# Designing a minibinder against a dockerin domain

A lysine sits in the middle of this binding site, offering both a positive charge and a long hydrocarbon stem. It belongs to the target, the dockerin domain of Endoglucanase D from Acetivibrio thermocellus.

Target sequence: NEVLYGDVNDDGKVNSTDLTLLKRYVLKAVSTLPSSKAEKNADVNRDGRVNSSDVTILSRYLIRVIEKLPI

Starting minibinder, 81 residues: FKKVIKKALKIVDKSSEKLTDMGLIAIDLAVDEAILASNDDDDSDELILAFNKIIYTIMQKSNDGTVSKKEVKDVLKSELS

Predicted complex (target, then binder):
């Protein structure tokens, strides 16, 4: 039920695998995320879209420039 | 890690003179794919995030939403030293 922001591959963790999948999605190397939950998790700025802004934000989170998601 | 930087320099060298944030993401992904192809499972996360940090730093330097190819190459070259 709970949205785990940044969990793009819906595996219950937020790590580099999620960042790589999000990059693929935004660049259209893949056409869909693995679930509707994954799409909600990927929208880390809560604007209703999954785009390059979300890639930037997730990157900042993983390298510890920001401490929390969502923003 | 130096192999990752050398690959990234080759990719950047083929890119436009100015790179948007989407162009930087494309380079970052191409490098991630190269890391994963090297089949070094324990190091892959570390390398992906280390290179992503470099890309994030470059993105922060953009003044008008772009950075120059030379600027990207200079940052990457400094990582080789």

That lysine is Lys23. The binder's helix 2 lies across it and the target's nearby Thr20, Arg24 and Leu27, while helix 3 runs from the target's Ser16 toward its Arg60 and Ile63. Every structure here is predicted, and every change in binding is a model's estimate rather than a measurement. Each round mutates the incumbent, the best design so far, and is compared with it.

## The acids around Lys23 and the tyrosine on helix 3

Round 1 makes D32Q and I48Y. The binder's Asp32 hydrogen-bonds to target Thr20 and forms a salt bridge with Lys23, while its Ile48 rests on target Ser16. The pair is predicted to diminish binding and is dropped. The model cannot place the mutant reliably, so its contacts are unknown. A lost charge pair or crowding by the tyrosine could be responsible.

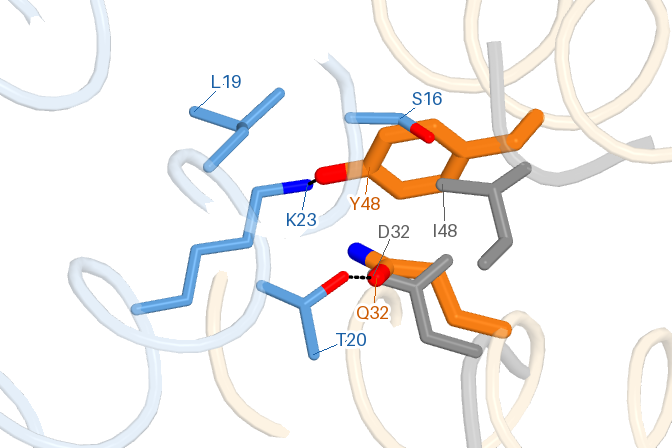
I48Y and D32Q beside target Ser16, Leu19, Thr20 and Lys23, with old side chains in gray, new ones in orange and target residues in blue. In every panel, a dashed line is a polar contact in that particular model; some don't hold up in repeat predictions, and the text doesn't count them.

Round 2 tries M22I and Y56N. The methionine touches target Val26 and Ser52, and the tyrosine covers target Arg60, Ile63 and Val65. Predicted binding is about the same, so the incumbent stays. The new isoleucine keeps only Ser52, while the asparagine touches Ile63 and hydrogen-bonds to Arg60, perhaps making up for the lost packing.

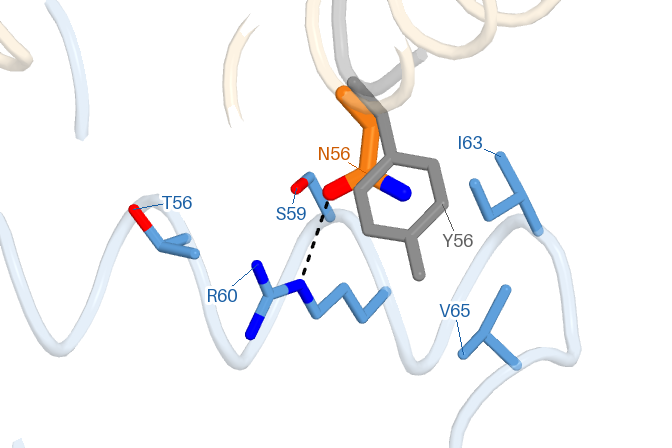
Y56N with target Arg60, Ile63 and Val65.

Round 3 combines I25V, D28S and Y56W. Binder Ile25 nestles among target Lys23, Leu27, Ser52 and Val55, the aspartate lies against Lys23 and pairs with its charge, and the tyrosine covers the Arg60 patch. The model predicts little change, and none is kept. Valine reaches only Lys23 and Leu27, and serine hydrogen-bonds to Lys23. Tryptophan shifts to target Val55, Thr56 and Ser59, hydrogen-bonding to the last. Gains and losses may cancel.

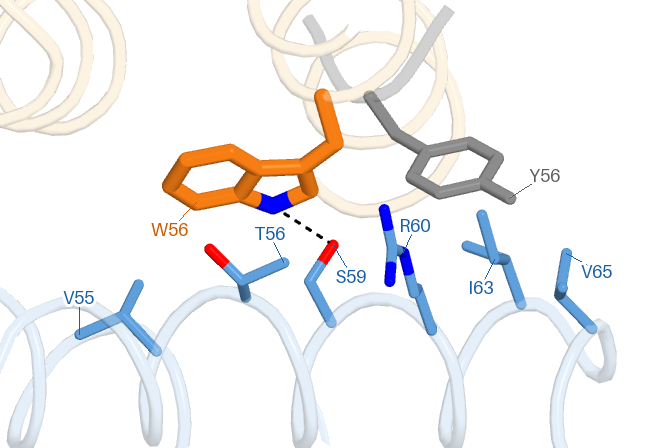
Y56W among target Val55, Thr56, Ser59, Arg60, Ile63 and Val65.

In round 4, D28S again removes an acid paired with target Lys23, and S44K changes a helix 3 residue with no lasting target contact. Predicted binding holds level, and the incumbent remains. The new serine hydrogen-bonds to Lys23, and the new lysine finds no partner. This salt bridge seems replaceable, possibly because binder Asp32 still supplies a charge.

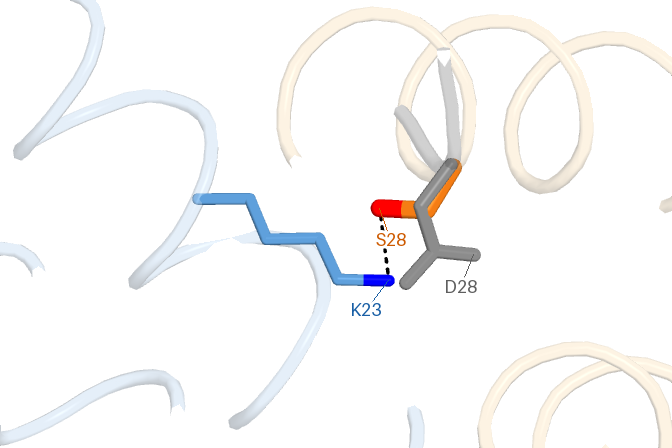
D28S next to target Lys23.

Round 5 brings A26W, D28W and Y56L, at residues touching the target's Leu27, Lys23 and Arg60 patch, respectively. Binding is predicted to stay much as it is, so nothing carries forward. Binder Trp26 still meets Leu27, and Trp28 spreads over target Lys23, Val55 and Ser59. The leucine contacts target Thr56, Ser59, Arg60 and Ile63. There appears to be room for bulk here, without a net reward.

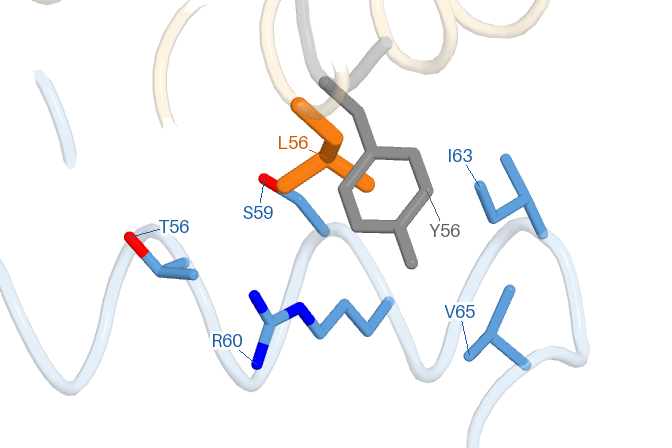
Y56L with target Thr56, Ser59, Arg60 and Ile63.

Round 6 makes D28Q, L29Q and D45S. Binder Asp28 pairs with target Lys23, binder Leu29 lies across target Lys23, Arg24 and Leu27, and binder Asp45 hydrogen-bonds to target Ser16. Together the mutations are predicted to diminish binding, and they are discarded. No dependable arrangement of the complex emerges. One plausible cost is putting a polar amide where leucine covers the target's hydrocarbon, though the lost acids could also matter.

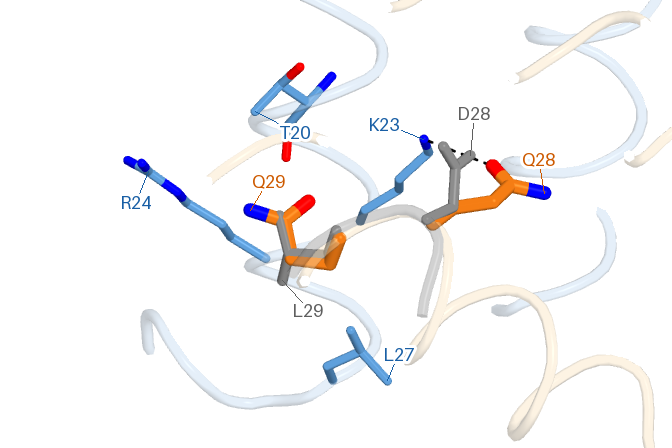
L29Q and D28Q facing target Thr20, Lys23, Arg24 and Leu27.

## Binder position 52 and the polar rim

Round 7 introduces D21E, N52E and M59E. Binder Asn52 touches target Leu19 and hydrogen-bonds to target Ser59, while the binder's Asp21 and Met59 have no regular partners. The set is predicted to boost binding and becomes the incumbent. Binder Glu52 keeps the asparagine's contacts and adds a salt bridge to target Lys23. Binder Glu21 hydrogen-bonds to target Ser52 and Thr56, and binder Glu59 pairs with target Arg60. Glutamate's reach and charge probably suit this basic, hydroxyl-rich face, but no single mutation can take the credit.

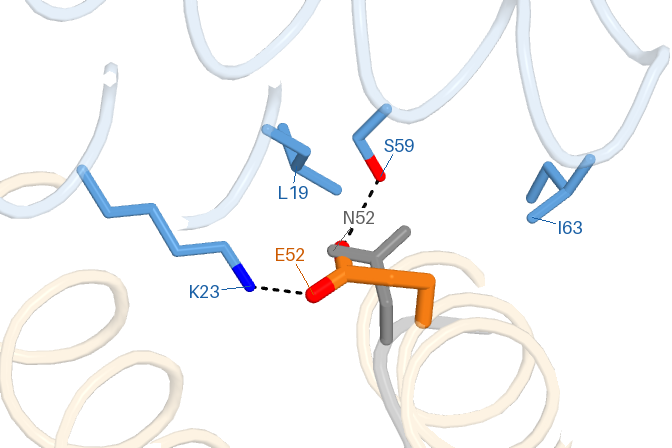
N52E among target Leu19, Lys23, Ser59 and Ile63.

Round 8 applies D28S and E52N, each removing an acid paired with target Lys23. This is predicted to diminish binding slightly, and the acids stay. Serine and asparagine offer the lysine neutral hydrogen bonds instead, and binder Glu21 loses its hold on target Ser52. Since D28S is tolerated in round 4, the cost may come from E52N or from withdrawing the charges together.

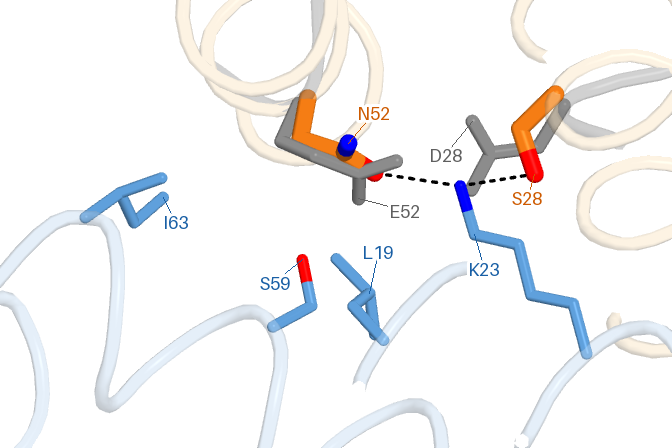
E52N and D28S with target Leu19, Lys23 and Ser59.

Round 9 pairs I25V, in the hollow between target Leu27 and Val55, with E59Y, which replaces the acid bridging to target Arg60. Predicted binding hardly moves, and neither is adopted. Valine keeps the target's Lys23, Leu27 and Val55 but not its Ser52, while tyrosine only grazes its Thr56 and Arg60. The Arg60 salt bridge therefore looks dispensable.

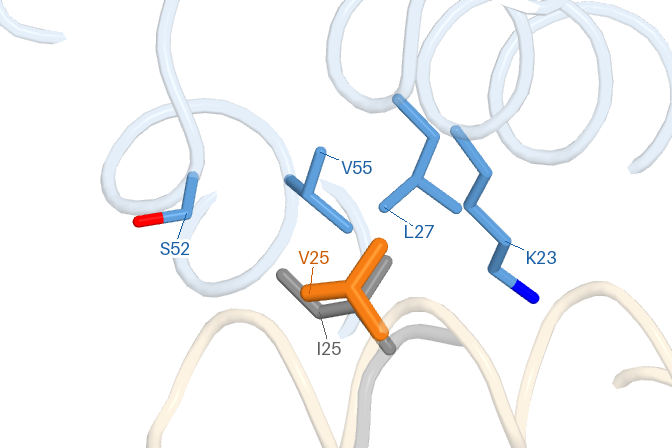
I25V among target Lys23, Leu27, Ser52 and Val55.

Round 10 tests E21A and Q60P. The glutamate hydrogen-bonds to target Ser52 and Thr56, and the glutamine just brushes target Arg60. The change is predicted to diminish binding, leaving the incumbent in place. Neither new residue holds on to the target. The missing hydrogen bonds may matter, but proline, lacking a backbone amide hydrogen, could also disturb helix 3.

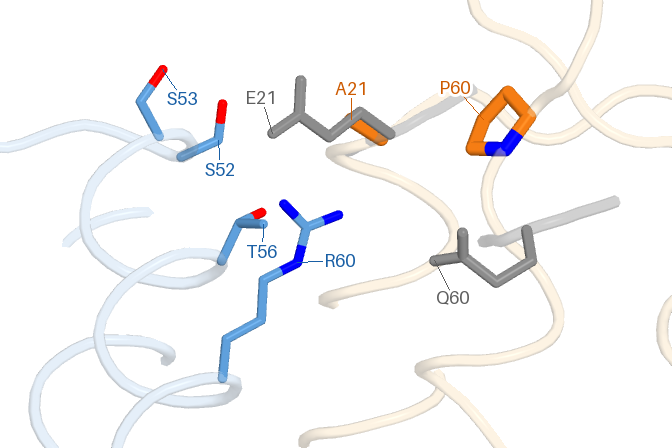
E21A and Q60P with target Ser52, Ser53, Thr56 and Arg60.

Round 11 makes L36E and Y56I. The leucine skims target Thr20 and Arg24, and the tyrosine lies on target Arg60, Ile63 and Val65. These mutations are predicted to diminish binding greatly and are rejected. The modelled placement is too uncertain for contacts to explain why. Asparagine, tryptophan and leucine are tolerated at binder position 56 in earlier combinations, so any fault there may lie with isoleucine's branching near the backbone rather than with losing the ring.

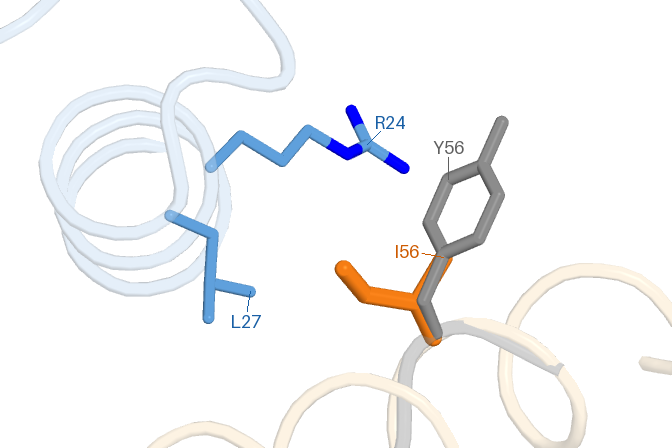
Y56I, with the old binder laid onto the new pose, and target Arg24 and Leu27.

## Helix 3 along the target's Ser16 and Leu19

Round 12 tries D45N and Q60K. The aspartate hydrogen-bonds to the side chain and backbone of target Ser16, and the glutamine sits at the fringe of target Arg60. Binding is predicted to be essentially unchanged, so the incumbent stands. Asparagine keeps the side-chain bond, and lysine makes no stable contact. Ser16 seems content with a neutral partner.

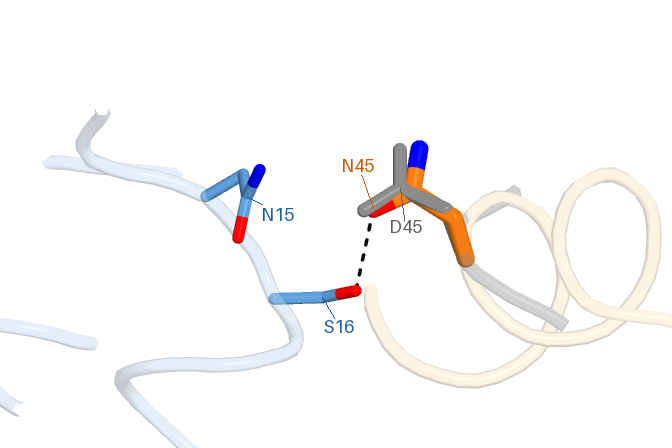
D45N beside target Asn15 and Ser16.

Round 13 combines D45E, at the same Ser16 contact, with E52N, replacing the glutamate that meets target Leu19, Lys23 and Ser59. The model sees no clear difference, and neither is retained. Binder Glu45 leans on Ser16 and hydrogen-bonds to it, while binder Asn52 keeps only the bond to Ser59. Charge at position 52 is apparently not essential with binder Asp28 present, unless D45E masks a loss.

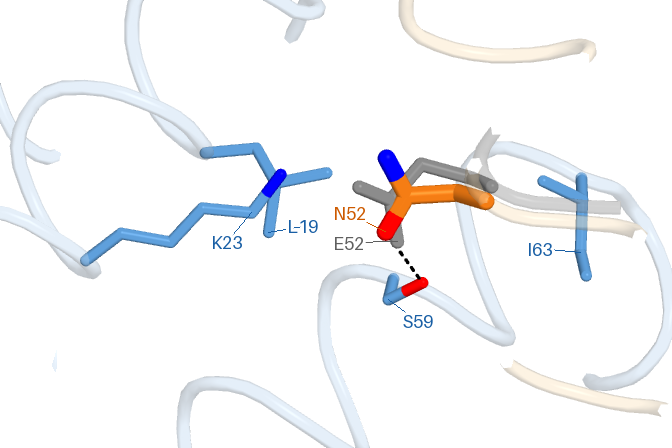
E52N with target Leu19, Lys23, Ser59 and Ile63.

In round 14, E52L changes that same glutamate, and S78K alters a helix 4 residue outside the interface. The result is predicted to diminish binding and is set aside. Leucine fits against target Leu19, Ser59 and Ile63 but forms no polar bonds, and the lysine stays clear of the target. Binder Glu21 also slips from target Ser52. Given how asparagine fares, position 52 probably needs a hydrogen-bonding group.

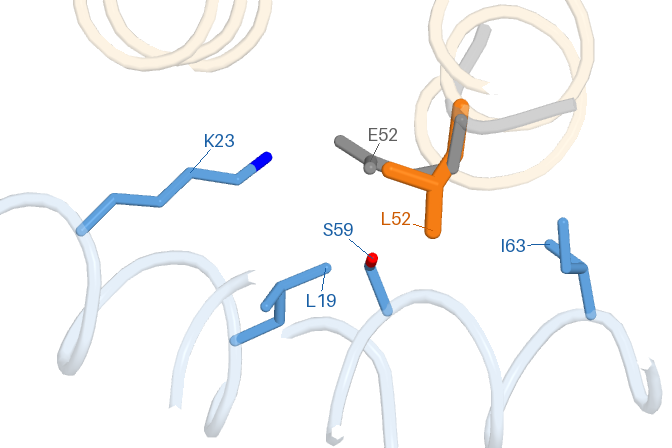
E52L among target Leu19, Lys23, Ser59 and Ile63.

## Around the target's Arg24, Leu27 and Ile63

Round 15 makes I25M and L29Y. Both old residues touch target Lys23 and Leu27, with the isoleucine also reaching the target's Ser52 and Val55, and the leucine its Arg24. The pair is predicted to diminish binding and is not kept. Methionine trades Ser52 for target Val26, and tyrosine adds target Thr20 and a hydrogen bond to Arg24. However, the binder's Glu21, Ala26 and Asp32 all lose packing, suggesting that the longer side chains spoil their neighbors' fit.

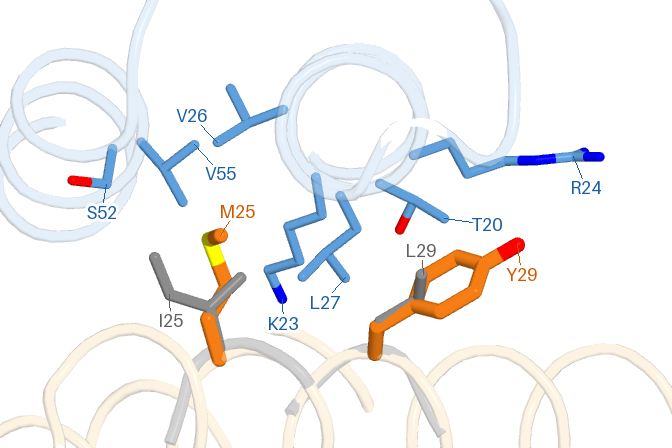
I25M and L29Y with target Thr20, Lys23, Arg24, Val26, Leu27 and Val55.

Round 16 brings T20S, L36E and S44K. The binder's own Thr20 and Ser44 have no persistent target contacts, and its Leu36 lightly touches target Thr20 and Arg24. The trio is predicted to boost binding slightly and is carried forward. Binder Glu36 forms a salt bridge with Arg24, the only new contact and a likely, though not isolated, source of the gain. Its acceptance here points to Y56I, or the combination, as the trouble in round 11.

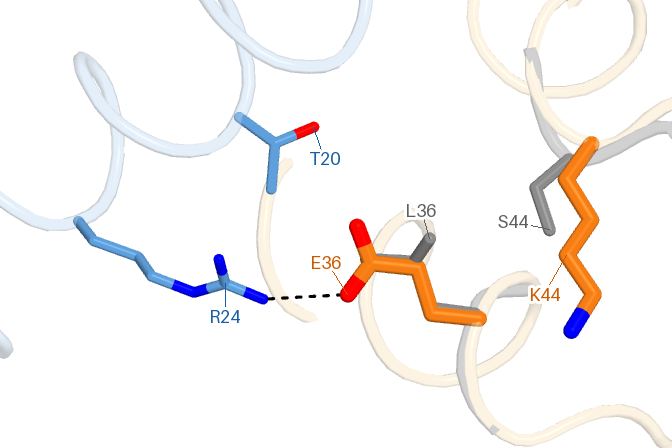
L36E and S44K with target Thr20 and Arg24.

Round 17 tests F1M, at the binder's N terminus and out of contact, and E33D, at an acid paired with target Arg24. The mutations are predicted to boost binding, giving a new incumbent. Aspartate keeps the salt bridge, and methionine does not engage the target. The contacts do not explain the gain, although a shorter acid might give up less flexibility on pairing.

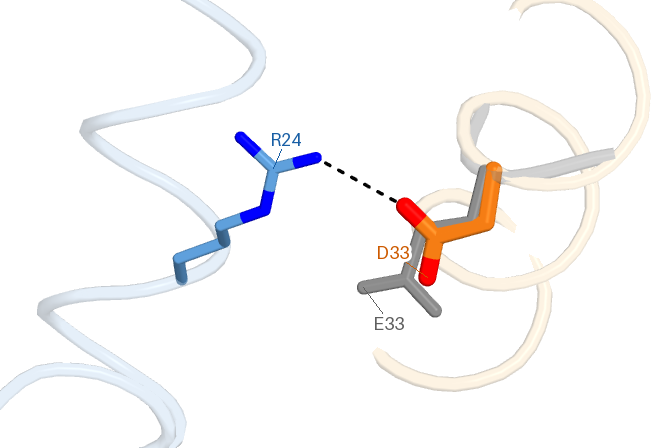
E33D beside target Arg24.

Round 18 joins D41P, in a binder loop with no target partner, to K53R, where the lysine rests on target Ile63. This is predicted to boost binding slightly, and both enter the incumbent. Arginine keeps the Ile63 contact and proline adds none, so the cause is unclear. Proline may stiffen the loop leading into helix 3.

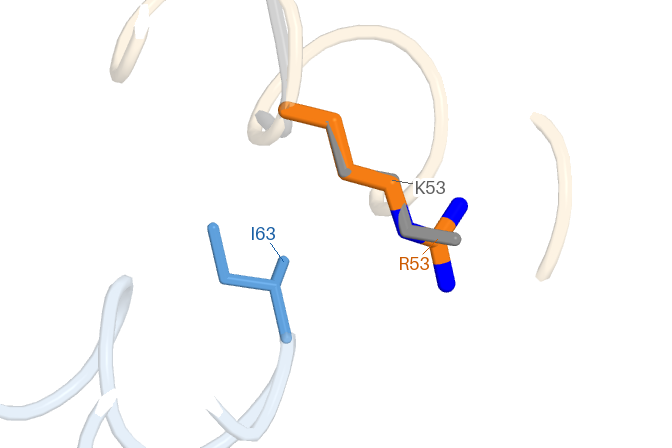
K53R next to target Ile63.

Round 19 makes A26V, L29D and E59S. The alanine touches target Leu27, the leucine spans target Lys23, Arg24 and Leu27, and the glutamate pairs with target Arg60. The set is predicted to diminish binding, and the incumbent stays. Valine scarcely meets Leu27, and serine hydrogen-bonds to Arg60. Aspartate still touches Leu27 and gains a salt bridge to Arg24, but no longer covers the lysine and arginine stems. The extra charge pair may be poor compensation for that packing.

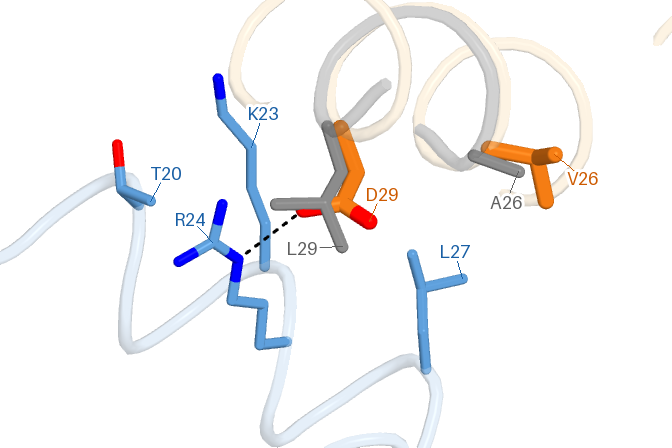
L29D and A26V facing target Thr20, Lys23, Arg24 and Leu27.

## The whole interface

The best design is the one from round 18, which is predicted to boost binding greatly over the start. It carries F1M, T20S, D21E, E33D, L36E, D41P, S44K, N52E, K53R and M59E.

Final sequence: MKKVIKKALKIVDKSSEKLSEMGLIAIDLAVDDAIEASNDPDDKDELILAFERIIYTIEQKSNDGTVSKKEVKDVLKSELS

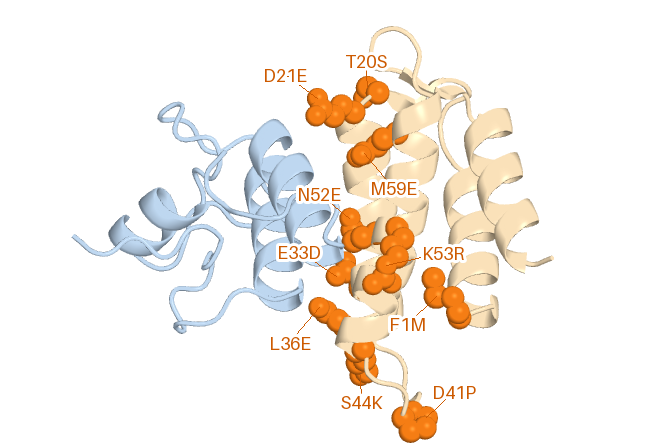
The whole final complex, with the target in pale blue, the binder in pale orange and side chains that differ from the start as orange spheres.

The predictions favor a binder that surrounds a compact nonpolar patch with acids. The binder's Met22, Ile25, Ala26 and Leu29 gather around target Leu27. Its Asp28, Asp32 and Glu52 pair with target Lys23, and its Asp33 and Glu36 with target Arg24. Binder position 25 suits isoleucine or valine, 29 does best with leucine, and 52 favors a polar side chain, preferably glutamate. Glutamate at 21 gives the reach to hydrogen-bond to target Ser52.

The other helix 3 contacts look more flexible in what they accept. The binder's Ile48, Leu49, Arg53 and Tyr56 supply packing from target Ser16 to Val65, and position 56 tolerates several alternatives. Position 45 takes an acid or an amide for its hydrogen bond, and the acid at 59 appears optional.

The predictions disfavor combinations that put polar or aromatic residues at binder position 29, leucine at 52, isoleucine at 56 or proline within helix 3, as well as neutralizing 32 while enlarging 48. Each warning comes from mutations made together, so it marks a risk rather than an established cause.